# Mutating a minibinder against ribonuclease VapC

The target is ribonuclease VapC from Micrococcales.

Target sequence: MLLCDVNVLVAAHRPDHPHHAAARSWLQAAVNGVEAVVVPDVVASGFVRVVTHARVFEVPTPLDGAFGFLRELTRGPAVVAMPPVDGLVDRLEAVCREADARGSLVSDALLATYAVALGARLVTFDRDFRRFDALSLLELRA

Starting binder: NEEDEEAEKLIEKLAELLLPDDSSEFDKLKRDFKKKLAKMSKSKAKKFRAKFLSAAAKKLLSSSSSSSSSSSSQ

A model of the two together, with the target as the first chain:
Amino acid sequence: MLLCDVNVLVAAHRPDHPHHAAARSWLQAAVNGVEAVVVPDVVASGFVRVVTHARVFEVPTPLDGAFGFLRELTRGPAVVAMPPVDGLVDRLEAVCREADARGSLVSDALLATYAVALGARLVTFDRDFRRFDALSLLELRA
Amino acid sequence: NEEDEEAEKLIEKLAELLLPDDSSEFDKLKRDFKKKLAKMSKSKAKKFRAKFLSAAAKKLLSSSSSSSSSSSSQ
């Protein structure tokens, strides 16, 4: 099971992202592959928030473009609904305490918590996820 | 090196100013960041642009609407 980080979706969607070619190629293969792909609701919401943000992109993605990308993504044959995670609050607390994750790091800790609970690999360009000891990573290269 | 440290510091300030209330300061720092990228090699400029996009994504994912962080350093 592969769990996509928001930066993978942003890079795959935006041609002006420095990692666009790597992210698009990987995502296109993954959604048509044999390993299940999950996109948490927090990642889908975060994707829309990032690509529509005028301070992040000079020409932001219109809402139709952002939701069009998400609908196309979920039509991929390998893309499945994320299973429920039992005891999420206790699991998240344990991850935050182990990694000393506070403030802005708690969103990373949440994704790590989902990946560990589901036995998934977290797919990201972000090396900061290495701080989560139990987390299995698939680090994409630029 | 000092140019790399300055670029990273600008990225941190830009990420903190993604909230709506500080548009004039954001615009000034964004111009400075673009000028620094223009003086870099193509490879280094791509690296710092990717760092900005990563920092921006993290800030937006972690921020709630109208949160004020006034806590001082330890």

All structures and binding changes here are computed predictions, not laboratory measurements.

## Helices 2 and 3 opposite the target's loops

Round 1 changes the binder's lysine 34 to leucine and leucine 53 to alanine, and the pair is predicted to be neutral. Lys34, in helix 2, gives up a salt bridge with target Glu58, while Leu53, in helix 3, loses its packing against target His17 and Phe57. Binder Phe52 also leaves target Val56, and binder Leu18 gains a backbone hydrogen bond to target Arg55. Perhaps the lost contacts contribute little, or the gain offsets them. The starting design remains the template, meaning the best design so far, which changes only when a round improves on it.

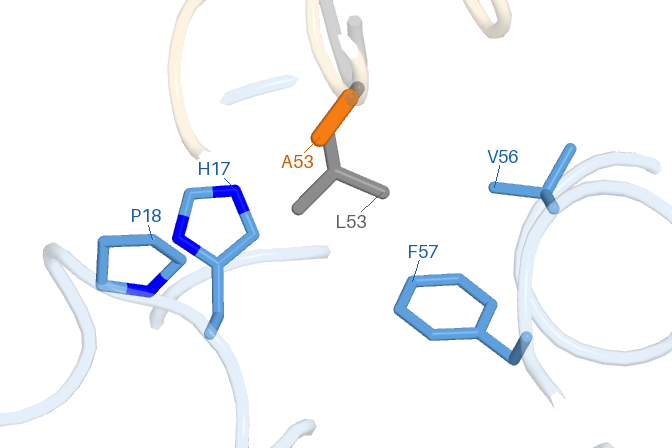
Leucine 53 to alanine, with the old side chain gray, the new one orange, and target His17, Pro18, Val56 and Phe57 blue. Each close-up shows one of several predicted models, with close polar atoms joined by dashes; a bond that most other predictions lack is treated as absent in the text.

Round 2, serine 23 to alanine with phenylalanine 26 to isoleucine, is expected to reduce affinity. Both positions lie in helix 2 facing target Arg55, which Ser23 grazes and Phe26 rests against. The variant cannot be placed reliably on the target. An aromatic ring offers arginine a flat surface that isoleucine lacks, so losing it is a plausible cause, although the two mutations are not separated here.

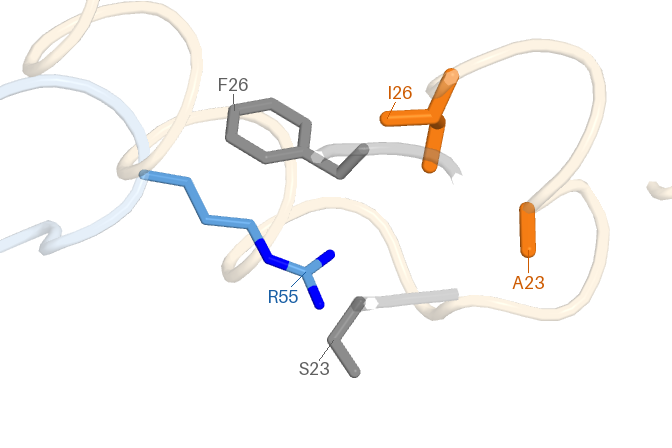
Phenylalanine 26 to isoleucine and serine 23 to alanine near target Arg55, with the variant overlaid on the earlier pose.

In round 3, leucine 53 to tryptophan is predicted to be tolerated. The leucine lies against target His17 and Phe57, but the variant's binding geometry is too uncertain to say whether the larger ring does the same. With no gain from the extra bulk, the template keeps leucine.

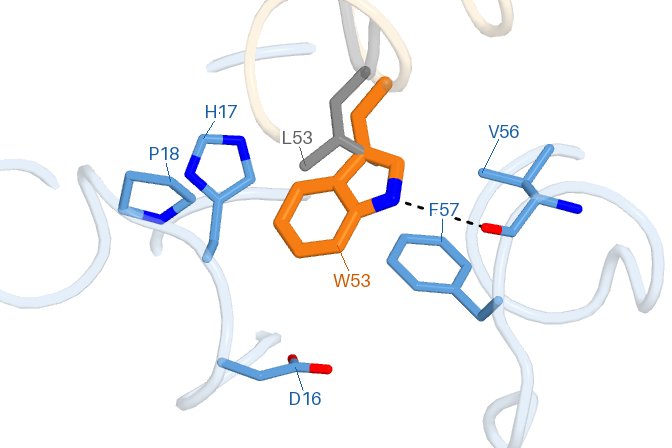
Leucine 53 to tryptophan beside target Asp16, His17, Pro18, Val56 and Phe57.

Round 4 combines phenylalanine 26 to leucine with arginine 49 to asparagine, and predicted affinity is lower. In the template, Arg49 of helix 3 forms a salt bridge with target Asp16 and leans on target Pro18. Asparagine is shorter and uncharged, and leucine again removes the ring beside target Arg55. Either could be responsible, and there is no dependable model of the new contacts.

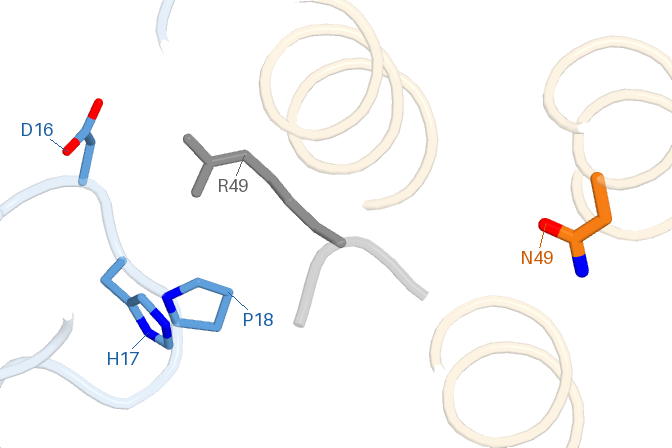
Arginine 49 to asparagine, superimposed on the earlier pose near target Asp16, His17 and Pro18.

Alanine 50 to histidine, in round 5, is predicted to be neutral. This helix 3 alanine sits against target Pro18 and His19. Histidine keeps the His19 contact and adds a hydrogen bond to it, but no longer rests on Pro18, and binder Leu18 slips off target Val56. It looks like an even exchange, and it is not kept.

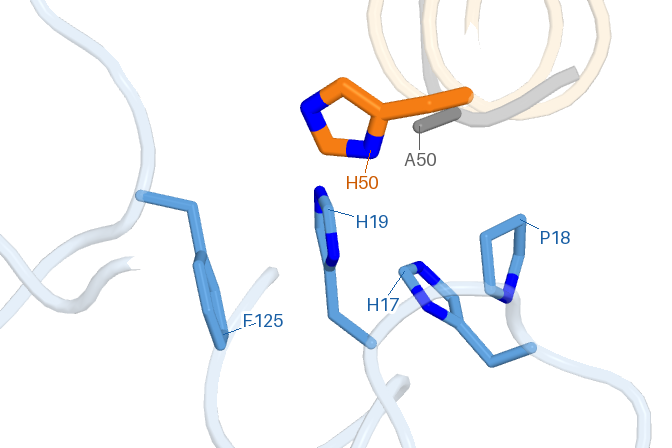
Alanine 50 to histidine among target His17, Pro18, His19 and Phe125.

## The tail and the far end of helix 3

Round 6 changes serine 64 to proline, which is predicted to boost binding. Ser64, in the tail just beyond helix 3, has no lasting target contact, and proline only brushes target Arg49. Elsewhere, binder Leu18 gains a backbone hydrogen bond to target Arg55, and binder Ala57 settles against target Val50. Proline restricts the backbone, so it may act indirectly by steadying the end of the helix. Pro64 joins the template.

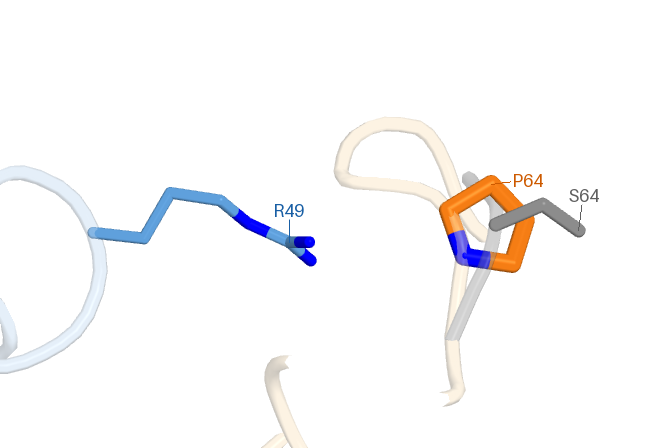
Serine 64 to proline next to target Arg49.

Round 7 pairs leucine 53 to glutamine with alanine 57 to leucine and is predicted to be damaging. The variant has no well-defined placement, so the explanation is tentative. Glutamine puts a polar group where leucine meets target His17 and Phe57, while a leucine at binder position 57 may be too large for the space against target Val50.

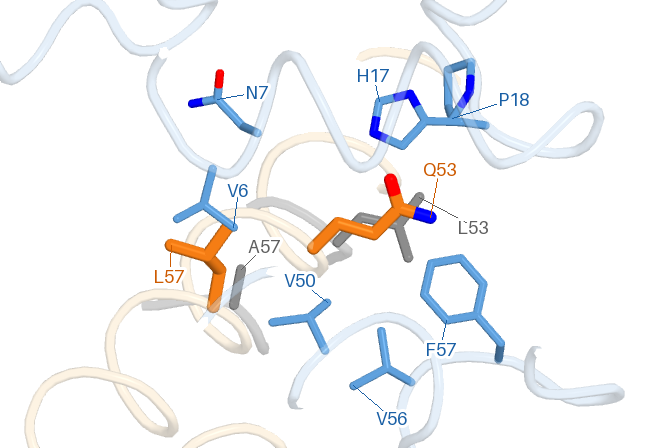
Leucine 53 to glutamine and alanine 57 to leucine, with target residues including His17, Val50 and Phe57.

With serine 70 to valine in round 8, predicted affinity is essentially unchanged. Neither residue makes a persistent target contact from this far along the tail, so the added hydrophobic surface presumably has nothing to bury against.

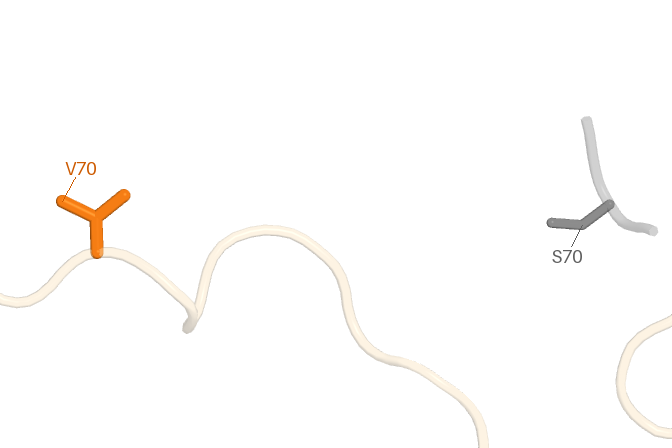
Serine 70 to valine, with the old binder overlaid on the new pose and no target residue near enough to draw.

Round 9, alanine 56 to glycine plus lysine 58 to tyrosine, is predicted to be strongly deleterious. Binder Ala56 touches target Val56, and Lys58 forms salt bridges with the target's acidic cluster of Asp108, Asp126 and Asp128. No trustworthy complex emerges for the variant. Tyrosine cannot supply the positive charge, while glycine removes a packing methyl group and tends to loosen helices, so both may contribute.

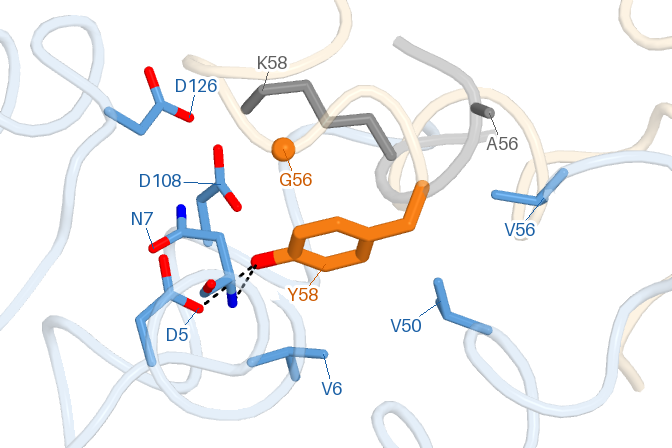
Lysine 58 to tyrosine and alanine 56 to glycine, with target residues including Val56, Asp108 and Asp126.

In round 10, leucine 17 to arginine and leucine 60 to aspartate are together predicted to diminish binding. Leu17, in helix 1, has a backbone hydrogen bond to target Arg55. Leu60 has one to target Arg49 and also nestles against target Val50 and His53. The new arrangement is unresolved, but burying aspartate there would probably be costly, and the added arginine could repel target Arg55.

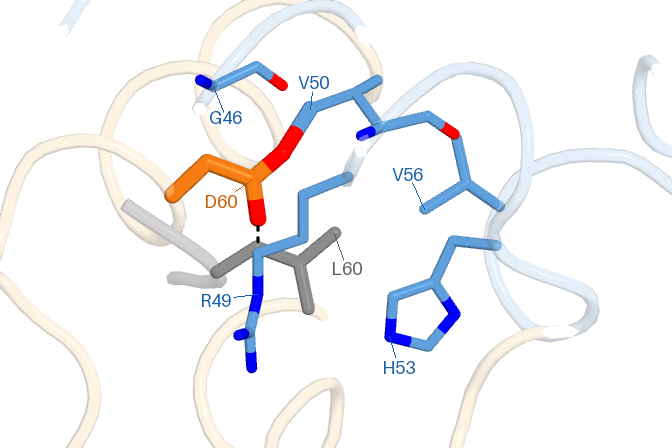
Leucine 60 to aspartate near target Gly46, Arg49, Val50, His53 and Val56.

## Helix 2 and the length of helix 3

Round 11 changes phenylalanine 26 to methionine, and predicted affinity is lower. Where the variant sits is unclear, but this time position 26 is changed alone. All three designs with a nonaromatic hydrophobic residue here fall behind their templates, which suggests that target Arg55 favors the ring itself over general greasiness.

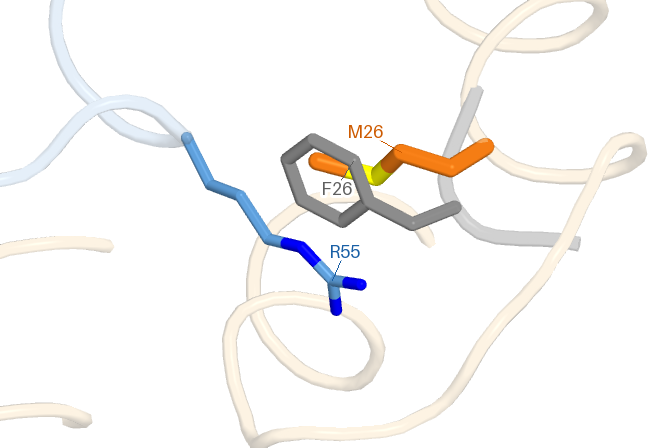
Phenylalanine 26 to methionine beside target Arg55.

Arginine 49 to histidine, in round 12, is predicted to be tolerated. In the current template, Arg49 rests on target Pro18 without its earlier salt bridge, and histidine preserves that packing. Binder Leu18 gains packing and a backbone hydrogen bond with target His53, and binder Ser54 bonds to target Asn7, while binder Ala57 loses target Val50. The reshuffle brings no net advantage, so arginine stays.

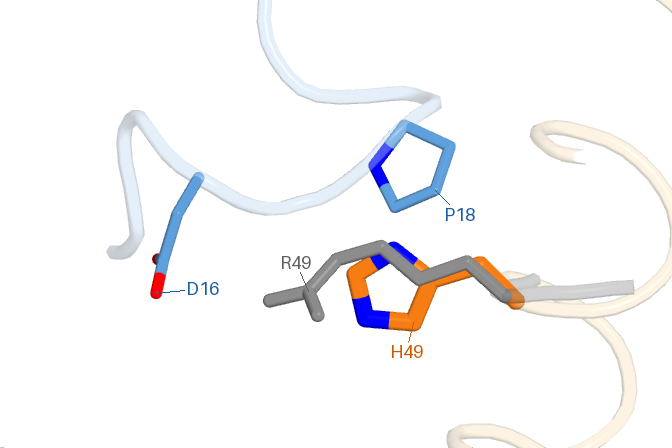
Arginine 49 to histidine near target Asp16 and Pro18.

Round 13 changes serine 62 to proline and is expected to reduce affinity sharply. Ser62 lies against target Ser104, and the variant finds no convincing position on the target. Unlike position 64, this one is still within helix 3. Proline lacks the amide hydrogen that a helix uses for bonding, so it may distort the turn carrying binder Leu60 and Leu61.

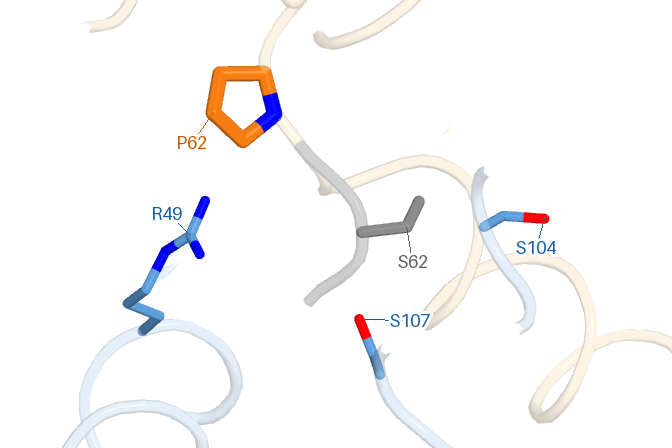
Serine 62 to proline, overlaid on the earlier pose near target Arg49, Ser104 and Ser107.

In round 14, arginine 49 to glutamine is predicted to be neutral. Glutamine keeps the packing on target Pro18 and hydrogen bonds to the backbone of target Asp16. Taken with the histidine result, this implies that binder position 49 needs no positive charge. The template is unchanged.

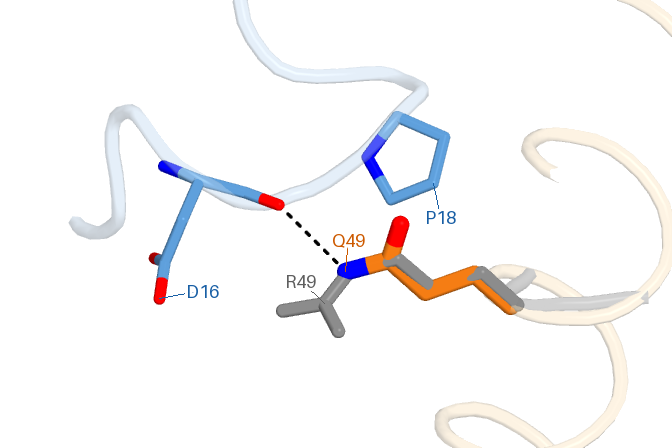
Arginine 49 to glutamine beside target Asp16 and Pro18.

Round 15, serine 54 to histidine, is expected to enhance affinity. Ser54 in helix 3 has no stable partner in the template, whereas histidine is long enough to lie against target Asp126. The likely benefit is extra contact with the acidic cluster, whose polar surface should suit an imidazole ring. His54 is carried forward alongside Pro64.

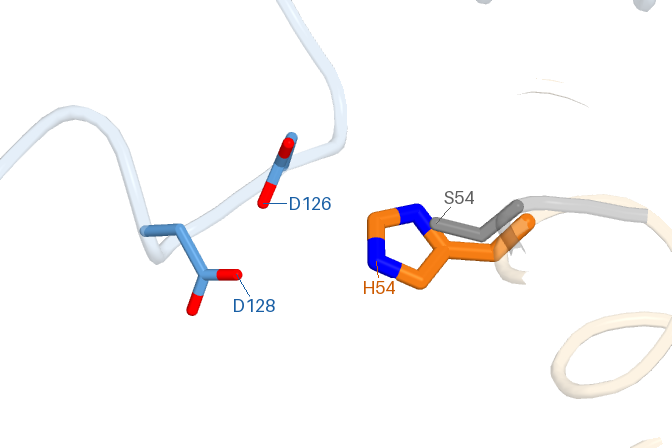
Serine 54 to histidine near target Asp126 and Asp128.

Leucine 61 to glycine, in round 16, is predicted to be severely damaging. Leu61, near the end of helix 3, covers a nonpolar patch formed by target Val6, Gly46 and Val50, which glycine merely skims. Binder Ala57 also loses target Val50, while binder Leu18 and Ser62 trade old contacts for new ones. Leu61 appears to be an anchor, although glycine's flexibility may add to the cost.

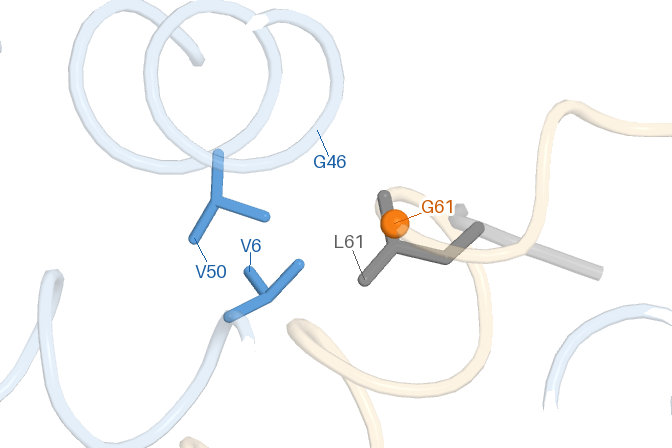
Leucine 61 to glycine opposite target Val6, Gly46 and Val50.

Round 17 changes leucine 53 to tyrosine, which is predicted to diminish binding. Tyrosine retains target His17 and Phe57 and also reaches Pro18 and Val56. Meanwhile, binder Leu18 gains packing on target Val56 but loses its backbone hydrogen bond to target Arg55. The contacts do not clearly explain the result, and neither does size alone, since tryptophan is tolerated in the starting design.

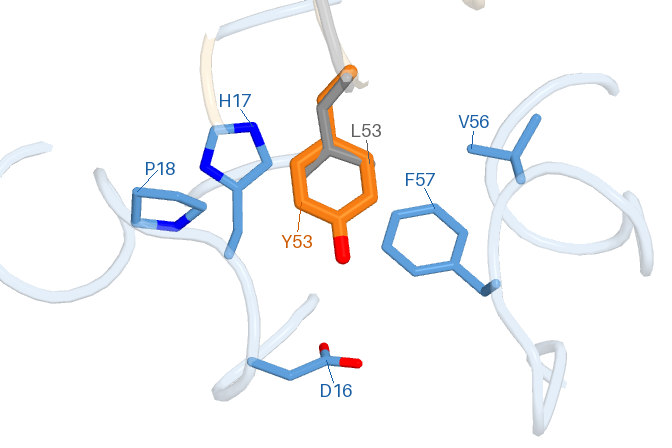
Leucine 53 to tyrosine among target Asp16, His17, Pro18, Val56 and Phe57.

Round 18 combines serine 23 to glycine with leucine 61 to glutamate, and predicted affinity is much lower. The variant's contacts cannot be assigned with confidence. Ser23 has only a glancing contact with target Arg55, so the likelier cause is a charged glutamate facing the nonpolar patch that Leu61 covers. That fits round 16, though glycine could also weaken helix 2.

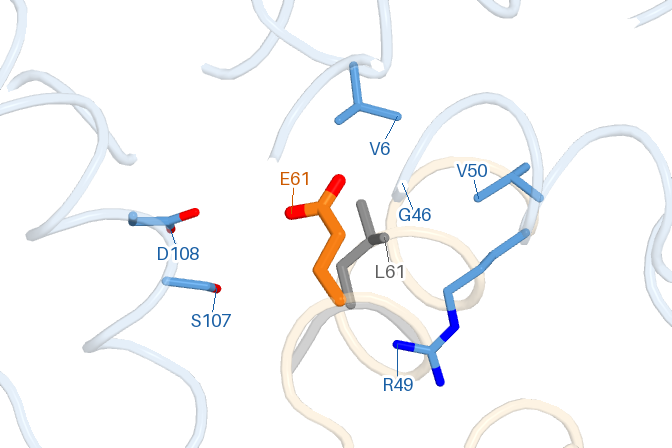
Leucine 61 to glutamate near target Val6, Gly46, Arg49, Val50, Ser107 and Asp108.

## Helix 2 and the loop before it

In round 19, proline 20 to valine with lysine 30 to arginine is predicted to be highly advantageous. In the loop, Val20 keeps the backbone hydrogen bond that proline makes to target Arg55. In helix 2, Lys30 only grazes target Arg55, Val56 and Glu58, whereas Arg30 lies along Glu58, forms a salt bridge with it and hydrogen bonds to the backbone of target Ala54. Binder Leu18 also gains packing on target Val56. Arginine's broad guanidinium group can engage several partners at once, which could explain the gain, but valine may also let the loop adjust, and neither mutation is tested alone. Both enter the template.

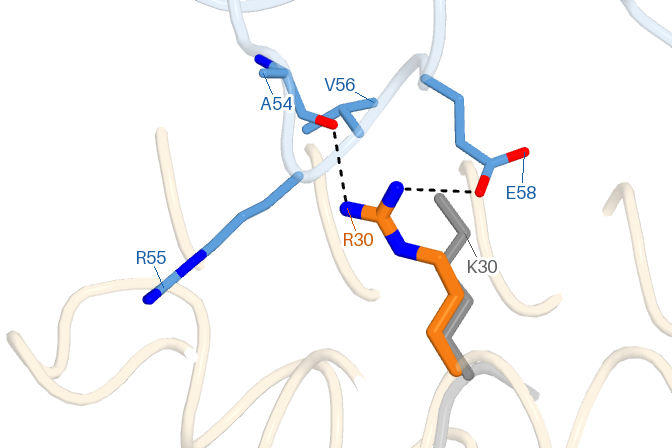
Lysine 30 to arginine beside target Ala54, Arg55, Val56 and Glu58.

## The whole interface

The best design overall carries proline 20 to valine, lysine 30 to arginine, serine 54 to histidine and serine 64 to proline. Its predicted affinity is much higher than that of the starting design, and its interface is modelled with confidence.

Final binder: NEEDEEAEKLIEKLAELLLVDDSSEFDKLRRDFKKKLAKMSKSKAKKFRAKFLHAAAKKLLSSPSSSSSSSSSQ

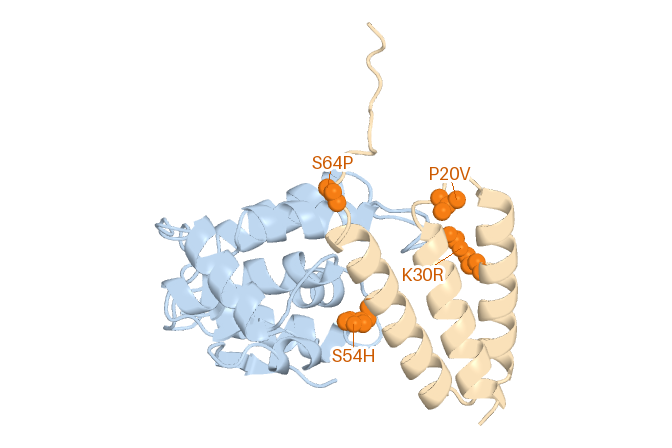
The final complex, with the target pale blue, the binder pale orange and the side chains that differ from the start as orange spheres.

The predictions favor a binder whose helix 3 covers the target's nonpolar patch at Val6, Gly46 and Val50 with hydrophobic side chains. The evidence is clearest for binder Leu61, while support for Leu60 and the small Ala56 and Ala57 comes from paired mutations. The same helix should meet the target's acidic cluster with a positive charge at position 58 and a side chain such as histidine at 54.

On the target's loop, the predictions favor an aromatic ring from binder position 26 against Arg55, backed by main-chain hydrogen bonds from binder positions 17, 18 and 20. They also favor binder Arg30, together with Val20, with the arginine reaching target Ala54 and Glu58. Proline suits binder position 64, just past the helix, while the substitutions tried at 49, 50 and 70 offer no gain.

The binder changes to avoid are proline at 62, glycine at 61, tyrosine at 53, loss of the ring at 26 and, probably, acidic residues at 60 or 61 and loss of the charge at 58.